The starting design was a 64-residue minibinder directed at FlgB, a flagellar basal body rod protein from Myxococcia.

Target sequence: MKLFGHTLRVLEIGLDSRLRRHEILSGNVANADTPGYRGRDLDVRRATIRRVIDEAATASGETGVRVPGTPEDDVYEVDAPAGLDGNTVDIDRTMAGLAQNGLEYSALAKSIRKKLALLRYVVTDGQG

Starting binder sequence: SEEDDEELDKNFKLVRPALKNFFIDAIGDDEKKIEKELKKLKKFFKKQGILSIEDMIFKVFGLP

Here is the predicted structure of the unmutated complex.
Amino acid sequence: MKLFGHTLRVLEIGLDSRLRRHEILSGNVANADTPGYRGRDLDVRRATIRRVIDEAATASGETGVRVPGTPEDDVYEVDAPAGLDGNTVDIDRTMAGLAQNGLEYSALAKSIRKKLALLRYVVTDGQG
Amino acid sequence: SEEDDEELDKNFKLVRPALKNFFIDAIGDDEKKIEKELKKLKKFFKKQGILSIEDMIFKVFGLP
């Protein structure tokens, strides 16, 4: 019997979504000087919710229960004015987004470590 | 309100399989017990004004 199996999966999805956002924002930084480049971001909470609901619905056989849209809909172009070269990347705003995303990733990683530590404690104590 | 009740019903239907999985972890795979807990949770969401999919999932699973 799996303890916390579904809950740990949900937290993993949360981590995966933040990793995906990191990749997108890093792409913005890499292209901050690329003429015509349009900065992008991920709606990380919507992306997390979509995967959680869709995986649970698939596992339960409730095939009609889906979040509207597709995973591509969670990625969007940032609504920001273009510079003279047509580039919309705001490097300071992008770096702030990377920092916030990293804090959320760390909070999720800490939550996972706490749940795994509780599991190890229960298993060890219960064997004595 | 009637609009809040409709939003709650729609959103709870979407999240219900994920919340069922949460209860499988917590109390085991007993269909009768899980259904009882899901009904209690839906009533709690209504009483607290928790209508959004985000709040339902993030609060139950402890997402940031």

The structures and binding effects described here were computed, and experiments would be needed to confirm them.

The binder met the target with two helices and its C-terminal loop. On helix 1, L14 and P17 lay against target V65, A56 and A57, while N21, I24 and D25 gathered around target H6. On helix 3, I53, E54, I57 and F58 covered the target helix bearing R45, T48, I49 and V52, and F61 rested on target T7 and V10. In the loop, L63 touched target V10, and P64 reached target R45 and L108. Each step edited the best design so far, called the parent.

## Step 1

L14M+F61W+L63Y was predicted to be strongly deleterious. Binder L14 had touched target V65, while F61 and L63 shared target V10. Two larger rings may have crowded that shared surface, but the variant had no reliable pose, and the three effects could not be separated.

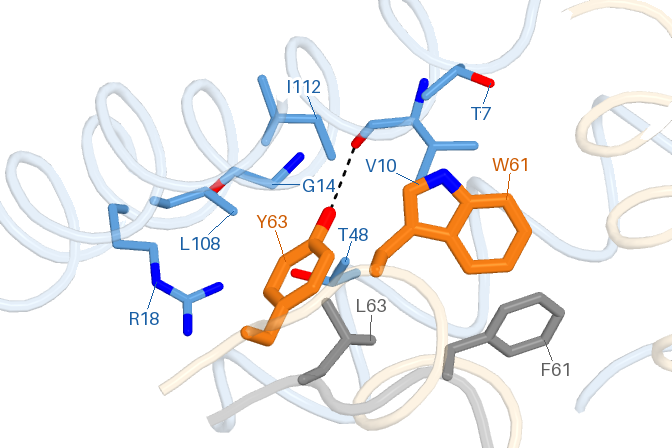
L63Y and F61W near target T7, V10 and L108, with old side chains in gray, new ones in orange and target residues in blue. Here and below, any dashes link polar atoms that lie close in one sampled model; some don't hold up in repeat predictions, and the text doesn't count them.

## Step 2

D25N was predicted to impair binding severely. The binder's aspartate had contacted target F4 and H6, hydrogen-bonding to the backbone of H6 and T7 and to the T7 side chain. Asparagine is similar in size but loses the charge and replaces one acceptor oxygen with a donor. No dependable pose remained, suggesting that the backbone NH groups at this end of the target helix needed a carboxylate.

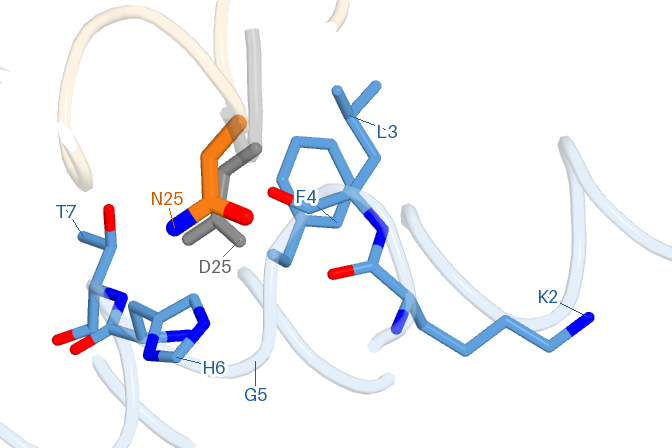
D25N beside target F4, H6 and T7.

## Step 3

For V15L+E54D+F61R, the predicted effect was strongly deleterious, and the binder could not be placed with confidence. Its V15 had only grazed target I53. Shortening binder E54 may have strained its salt bridge to target R45, and arginine at 61 put a charge where a ring had covered target T7 and V10. Any of the edits could have contributed.

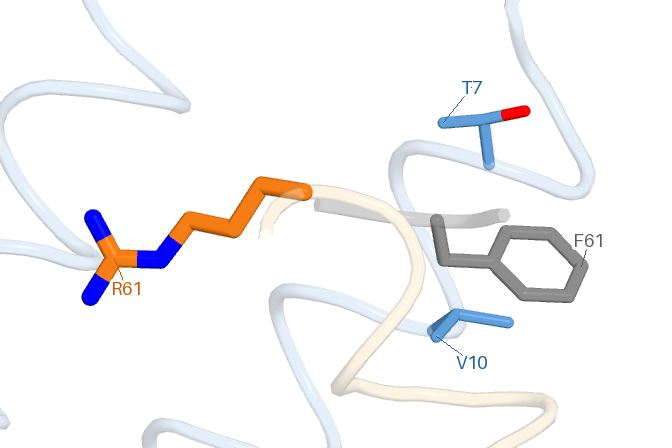
F61R near target T7 and V10, with the variant laid onto the parent's pose.

## Step 4

L14F was predicted to impair binding. The new ring kept the leucine's contact with target V65 and added R66. The added contact did not explain the decline, although a rigid ring may have fitted this target loop less comfortably.

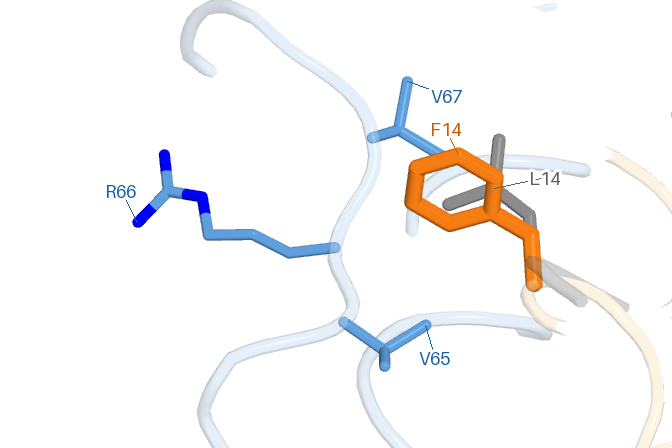
L14F beside target V65, R66 and V67.

## Step 5

P64A was predicted to be highly deleterious. The binder's terminal proline had rested on target L108 and hydrogen-bonded through its backbone to target R45. Alanine could in principle make that bond, yet no convincing pose emerged, so the ring probably mattered for its packing or for restraining the chain end.

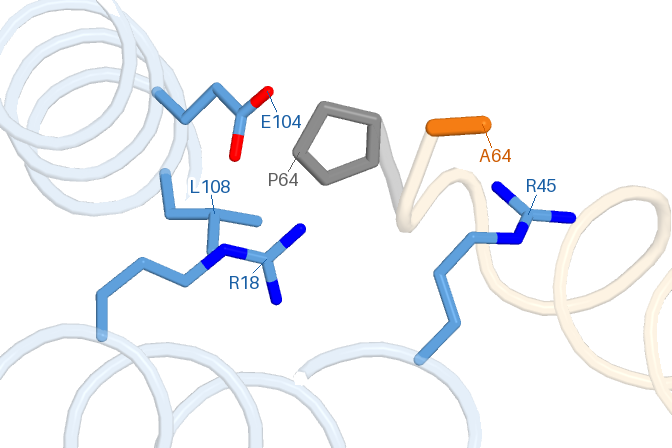
P64A among target R18, R45, E104 and L108.

## Step 6

The prediction for L14M+V15I+A18V was impaired binding. Binder M14 still touched target V65. Where the old residues had made only glancing contact, binder I15 now pressed on target I53, and V18 on target V52, I53 and A56. However, binder I57 lost target V52, so extra bulk on helix 1 may have displaced helix 3.

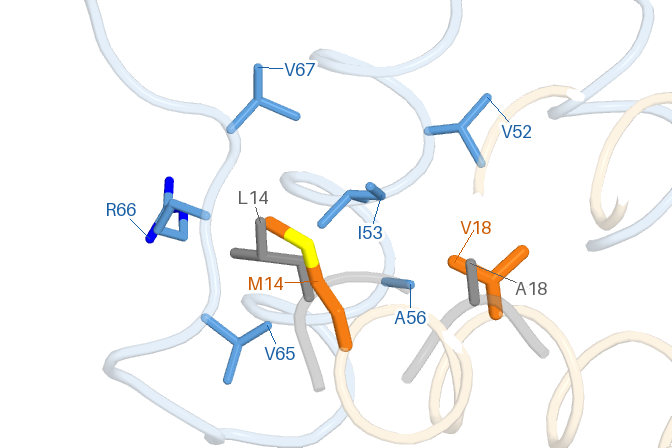
L14M and A18V against target V52, I53, A56 and V65.

## Step 7

I53P was predicted to improve binding, and the variant became the parent. Proline kept the isoleucine's contact with target I49. Elsewhere, binder V15 settled against target I53, while binder P64 lost its backbone bond to target R45. Proline is well suited to a helix's first turn, and it may have steadied the start of helix 3 or allowed a closer approach.

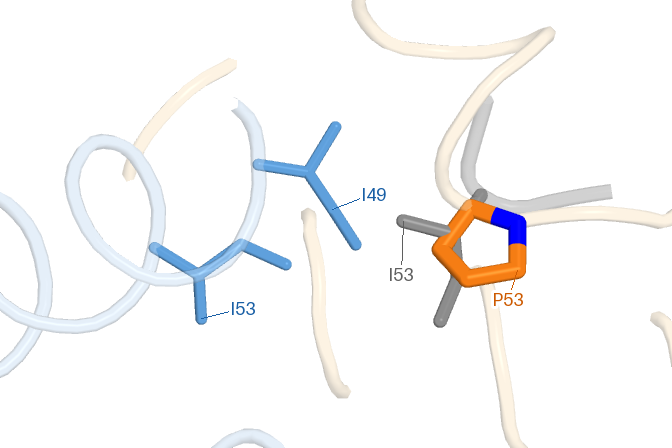
Binder I53P near target I49 and I53.

## Step 8

F22M+E54V+L63K was predicted to impair binding greatly and gave no trustworthy pose. Binder F22 had hardly reached target T7, whereas E54 had lain along target R45 and I49, and L63 against target L11 and L108. Removing an acid beside arginine and placing lysine among leucines were both plausible costs, but neither was tested alone.

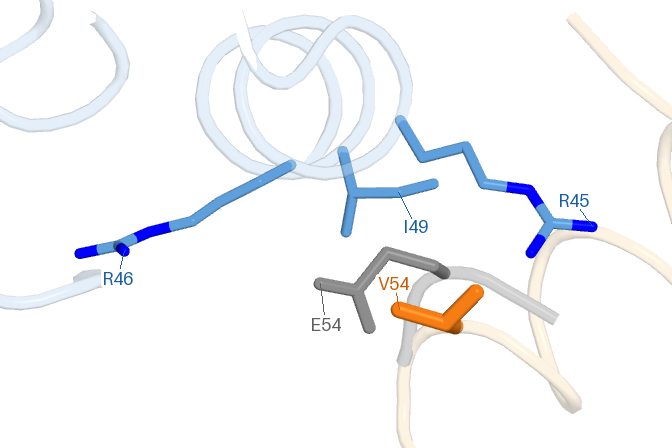
E54V beside target R45, R46 and I49.

## Step 9

F58Y was predicted to be deleterious. The ring stayed on target R45, T48 and I49, and its hydroxyl added a hydrogen bond to target R18. Binder L63 regained target V10, but binder I24 lost target H6. Accommodating the longer side chain may have shifted the binder at a cost greater than the new bond's value.

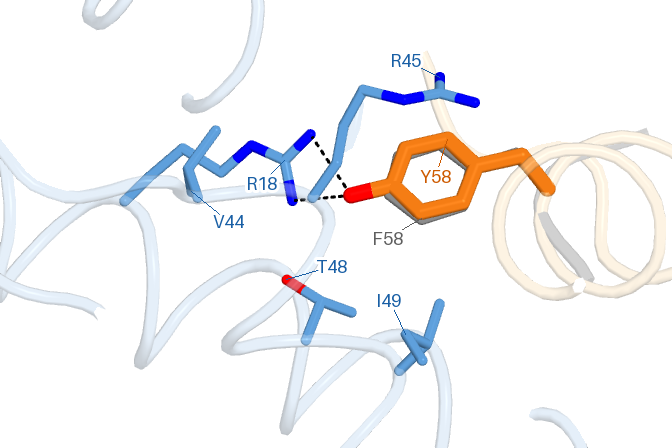
F58Y among target R18, R45, T48 and I49.

## Step 10

F61Y was predicted to be beneficial and was carried forward. Tyrosine covered target T7 and V10 just as phenylalanine had, with no new hydrogen bond. The contacts left the gain unexplained, though a hydroxyl may have suited this partly polar surface.

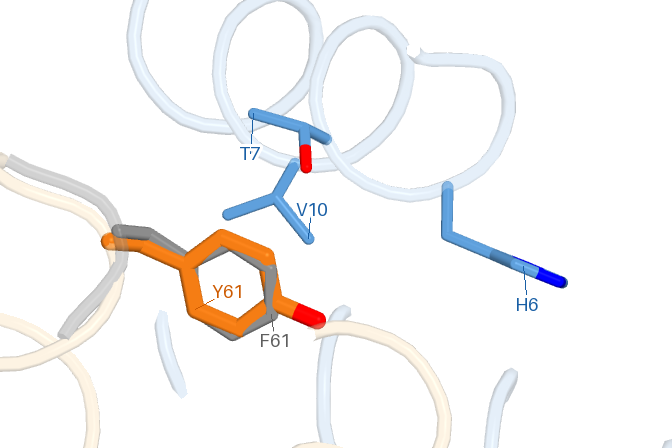
F61Y beside target H6, T7 and V10.

## Step 11

With I57P, binding was predicted to be severely impaired. The binder's isoleucine had spanned target I49, V52 and I53, and without it no reliable pose was found. Proline offers less hydrophobic reach and, a turn deeper into the helix than binder P53, probably disrupted the backbone hydrogen bonding.

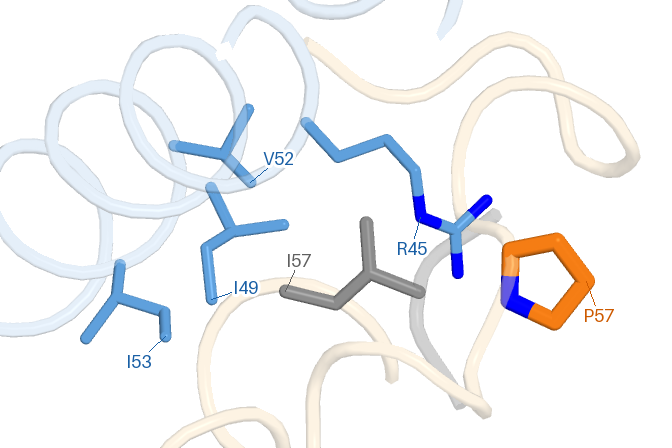
I57P near target I49, V52 and I53, with the variant laid onto the parent's pose.

## Step 12

Y61W was predicted to be strongly deleterious. Tryptophan retained target T7 and V10 and even hydrogen-bonded to T7, while binder L63 moved from target L11 to V10. These small changes did not account for so large a loss, but the double ring may have been too broad for the site.

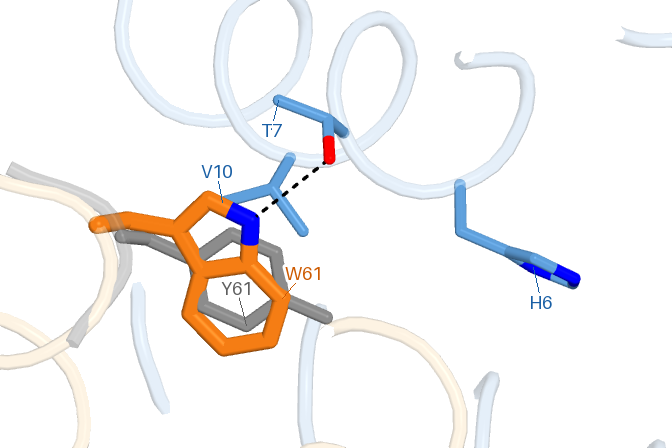
Y61W beside target H6, T7 and V10.

## Step 13

F58W was predicted to impair binding markedly. The larger ring kept target R45 and T48 but left I49. Binder P53 also lost target I49, binder I57 lost target V52, and binder P64 lost target E104. Together with step 9, this suggested that extra bulk at 58 pushed the binder out of place.

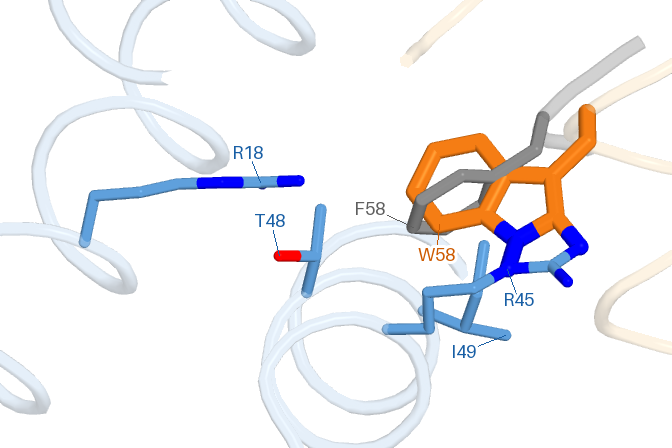
F58W among target R18, R45, T48 and I49.

## Step 14

P17A+I57L+F58S was predicted to improve binding, and all three edits entered the parent. Binder A17 kept target A56 but not A57, and binder L57 preserved the contacts with target I49, V52 and I53. Serine at 58 traded the ring's packing for a hydrogen bond to target R45. Binder E54 gained a backbone bond to that arginine, P64 reached target R18, and L63 shifted from target L11 to V10. The small polar residue may have made room for R45, and alanine may have regularized helix 1, but no edit could be credited individually.

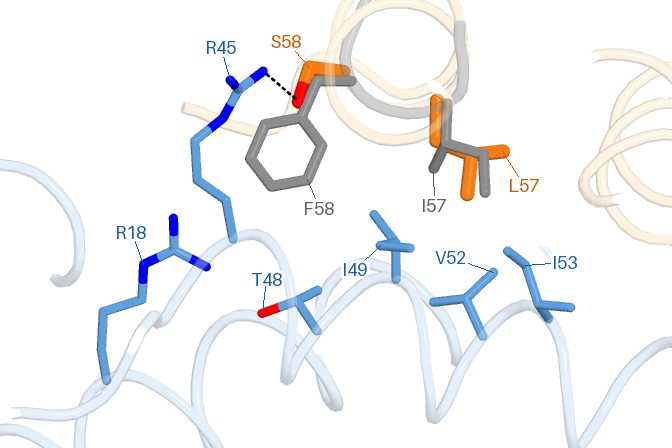
I57L and F58S facing target R45, I49, V52 and I53.

## Step 15

A strongly deleterious effect was predicted for A18G+E54I+Y61L, whose pose could not be established. Binder A18 had only brushed target V52 and A56, but glycine tends to loosen helices. The other edits removed the glutamate beside target R45 and the ring over target T7 and V10, leaving several possible causes.

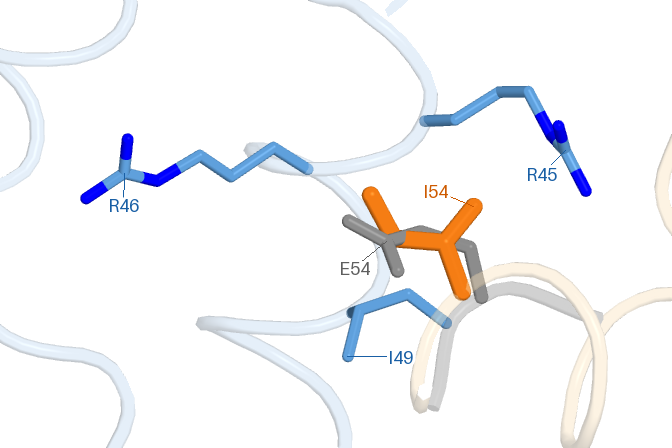
E54I beside target R45, R46 and I49.

## Step 16

D25E+Y61F+P64L was predicted to impair binding severely. Binder E25 still hydrogen-bonded to target T7, but lost the H6 backbone bond and touched G5 instead of F4 and H6. Binder I24 also lost target H6. Binder F61 kept target T7 and V10, though it reversed step 10. Binder L64 moved onto target V10, T48 and I49, its backbone bonding to R18 instead of R45. Disturbing both the acid's site and the terminal loop plausibly contributed, in unknown shares.

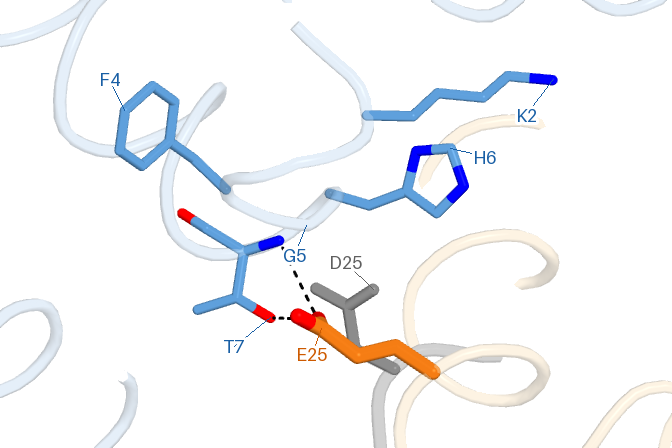
D25E beside target F4, G5, H6 and T7.

## Step 17

L57N was predicted to be deleterious. The binder's leucine had covered target I49, V52 and I53, whereas asparagine made no consistent contact and the binder adopted a different pose. A polar amide was probably a poor partner for this hydrophobic patch.

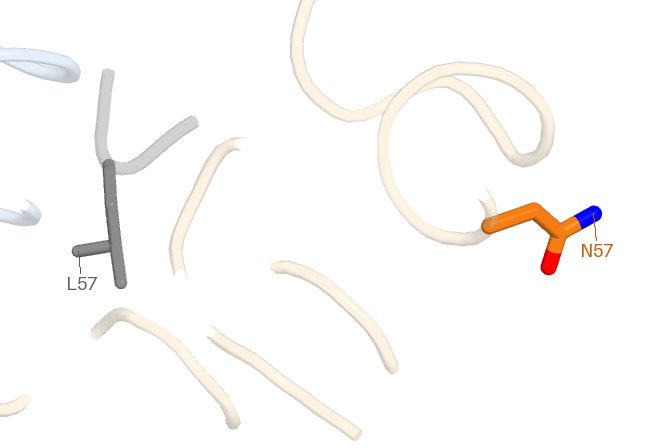
L57N with the old binder laid onto the new pose, where no target residue was close enough to draw.

## Step 18

A17V+N21S+L57Y was predicted to be highly deleterious, with no credible pose. Binder A17 had touched target A56, N21 target H6, and L57 the patch around target V52. Valine and tyrosine may have crowded their sites while serine fell short of H6, but these effects were not isolated.

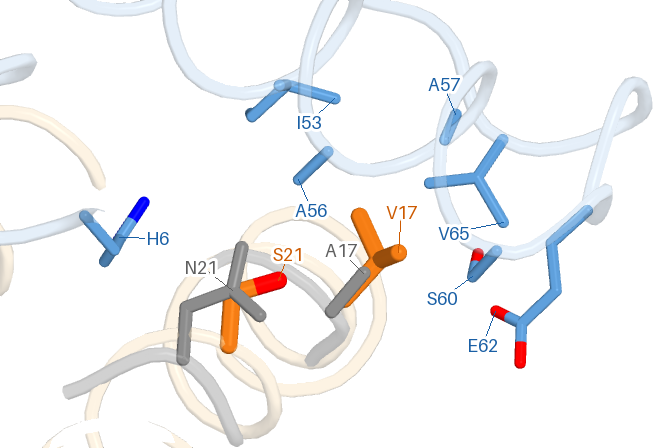
A17V and N21S near target H6, A56 and A57.

## The final design

The best design came from step 14 and carried P17A+I53P+I57L+F58S+F61Y. It was predicted to bind far better than the start, with a confidently modelled interface that included salt bridges from binder K20 to target E62 and binder D55 to target R45.

Final binder sequence: SEEDDEELDKNFKLVRAALKNFFIDAIGDDEKKIEKELKKLKKFFKKQGILSPEDMLSKVYGLP

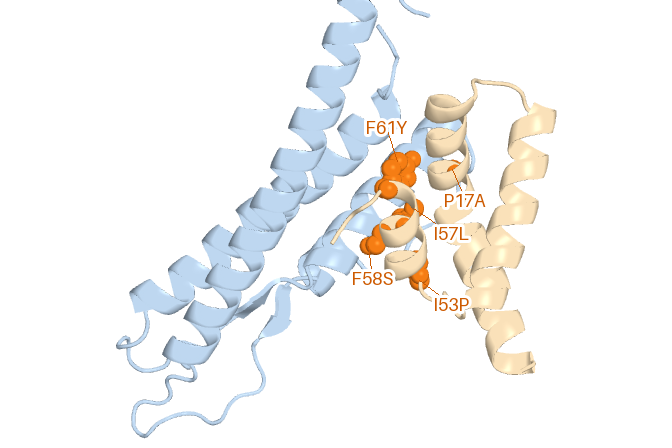
The final complex, with the target in pale blue, the binder in pale orange and the side chains that differ from the start as orange spheres.

## What the target wanted

The predictions favored aspartate at binder position 25 for the backbone of target H6 and T7, and tyrosine at 61 over target T7 and V10. The hydrophobic patch of target I49, V52 and I53 was best served by an aliphatic residue at 57, with proline at 53. Around target R45, the preferred design offered glutamate at 54, aspartate at 55, serine at 58 and proline at 64, although the support for 54 and 58 came from combined edits and 55 was never varied.

The predictions disfavored larger rings at binder position 58, tryptophan at 61, phenylalanine at 14, proline or asparagine at 57, and loss of the charge at 25 or the proline at 64. Added contacts and hydrogen bonds often accompanied poorer predicted binding, so fitting beside the existing contacts appeared to matter more than making new ones.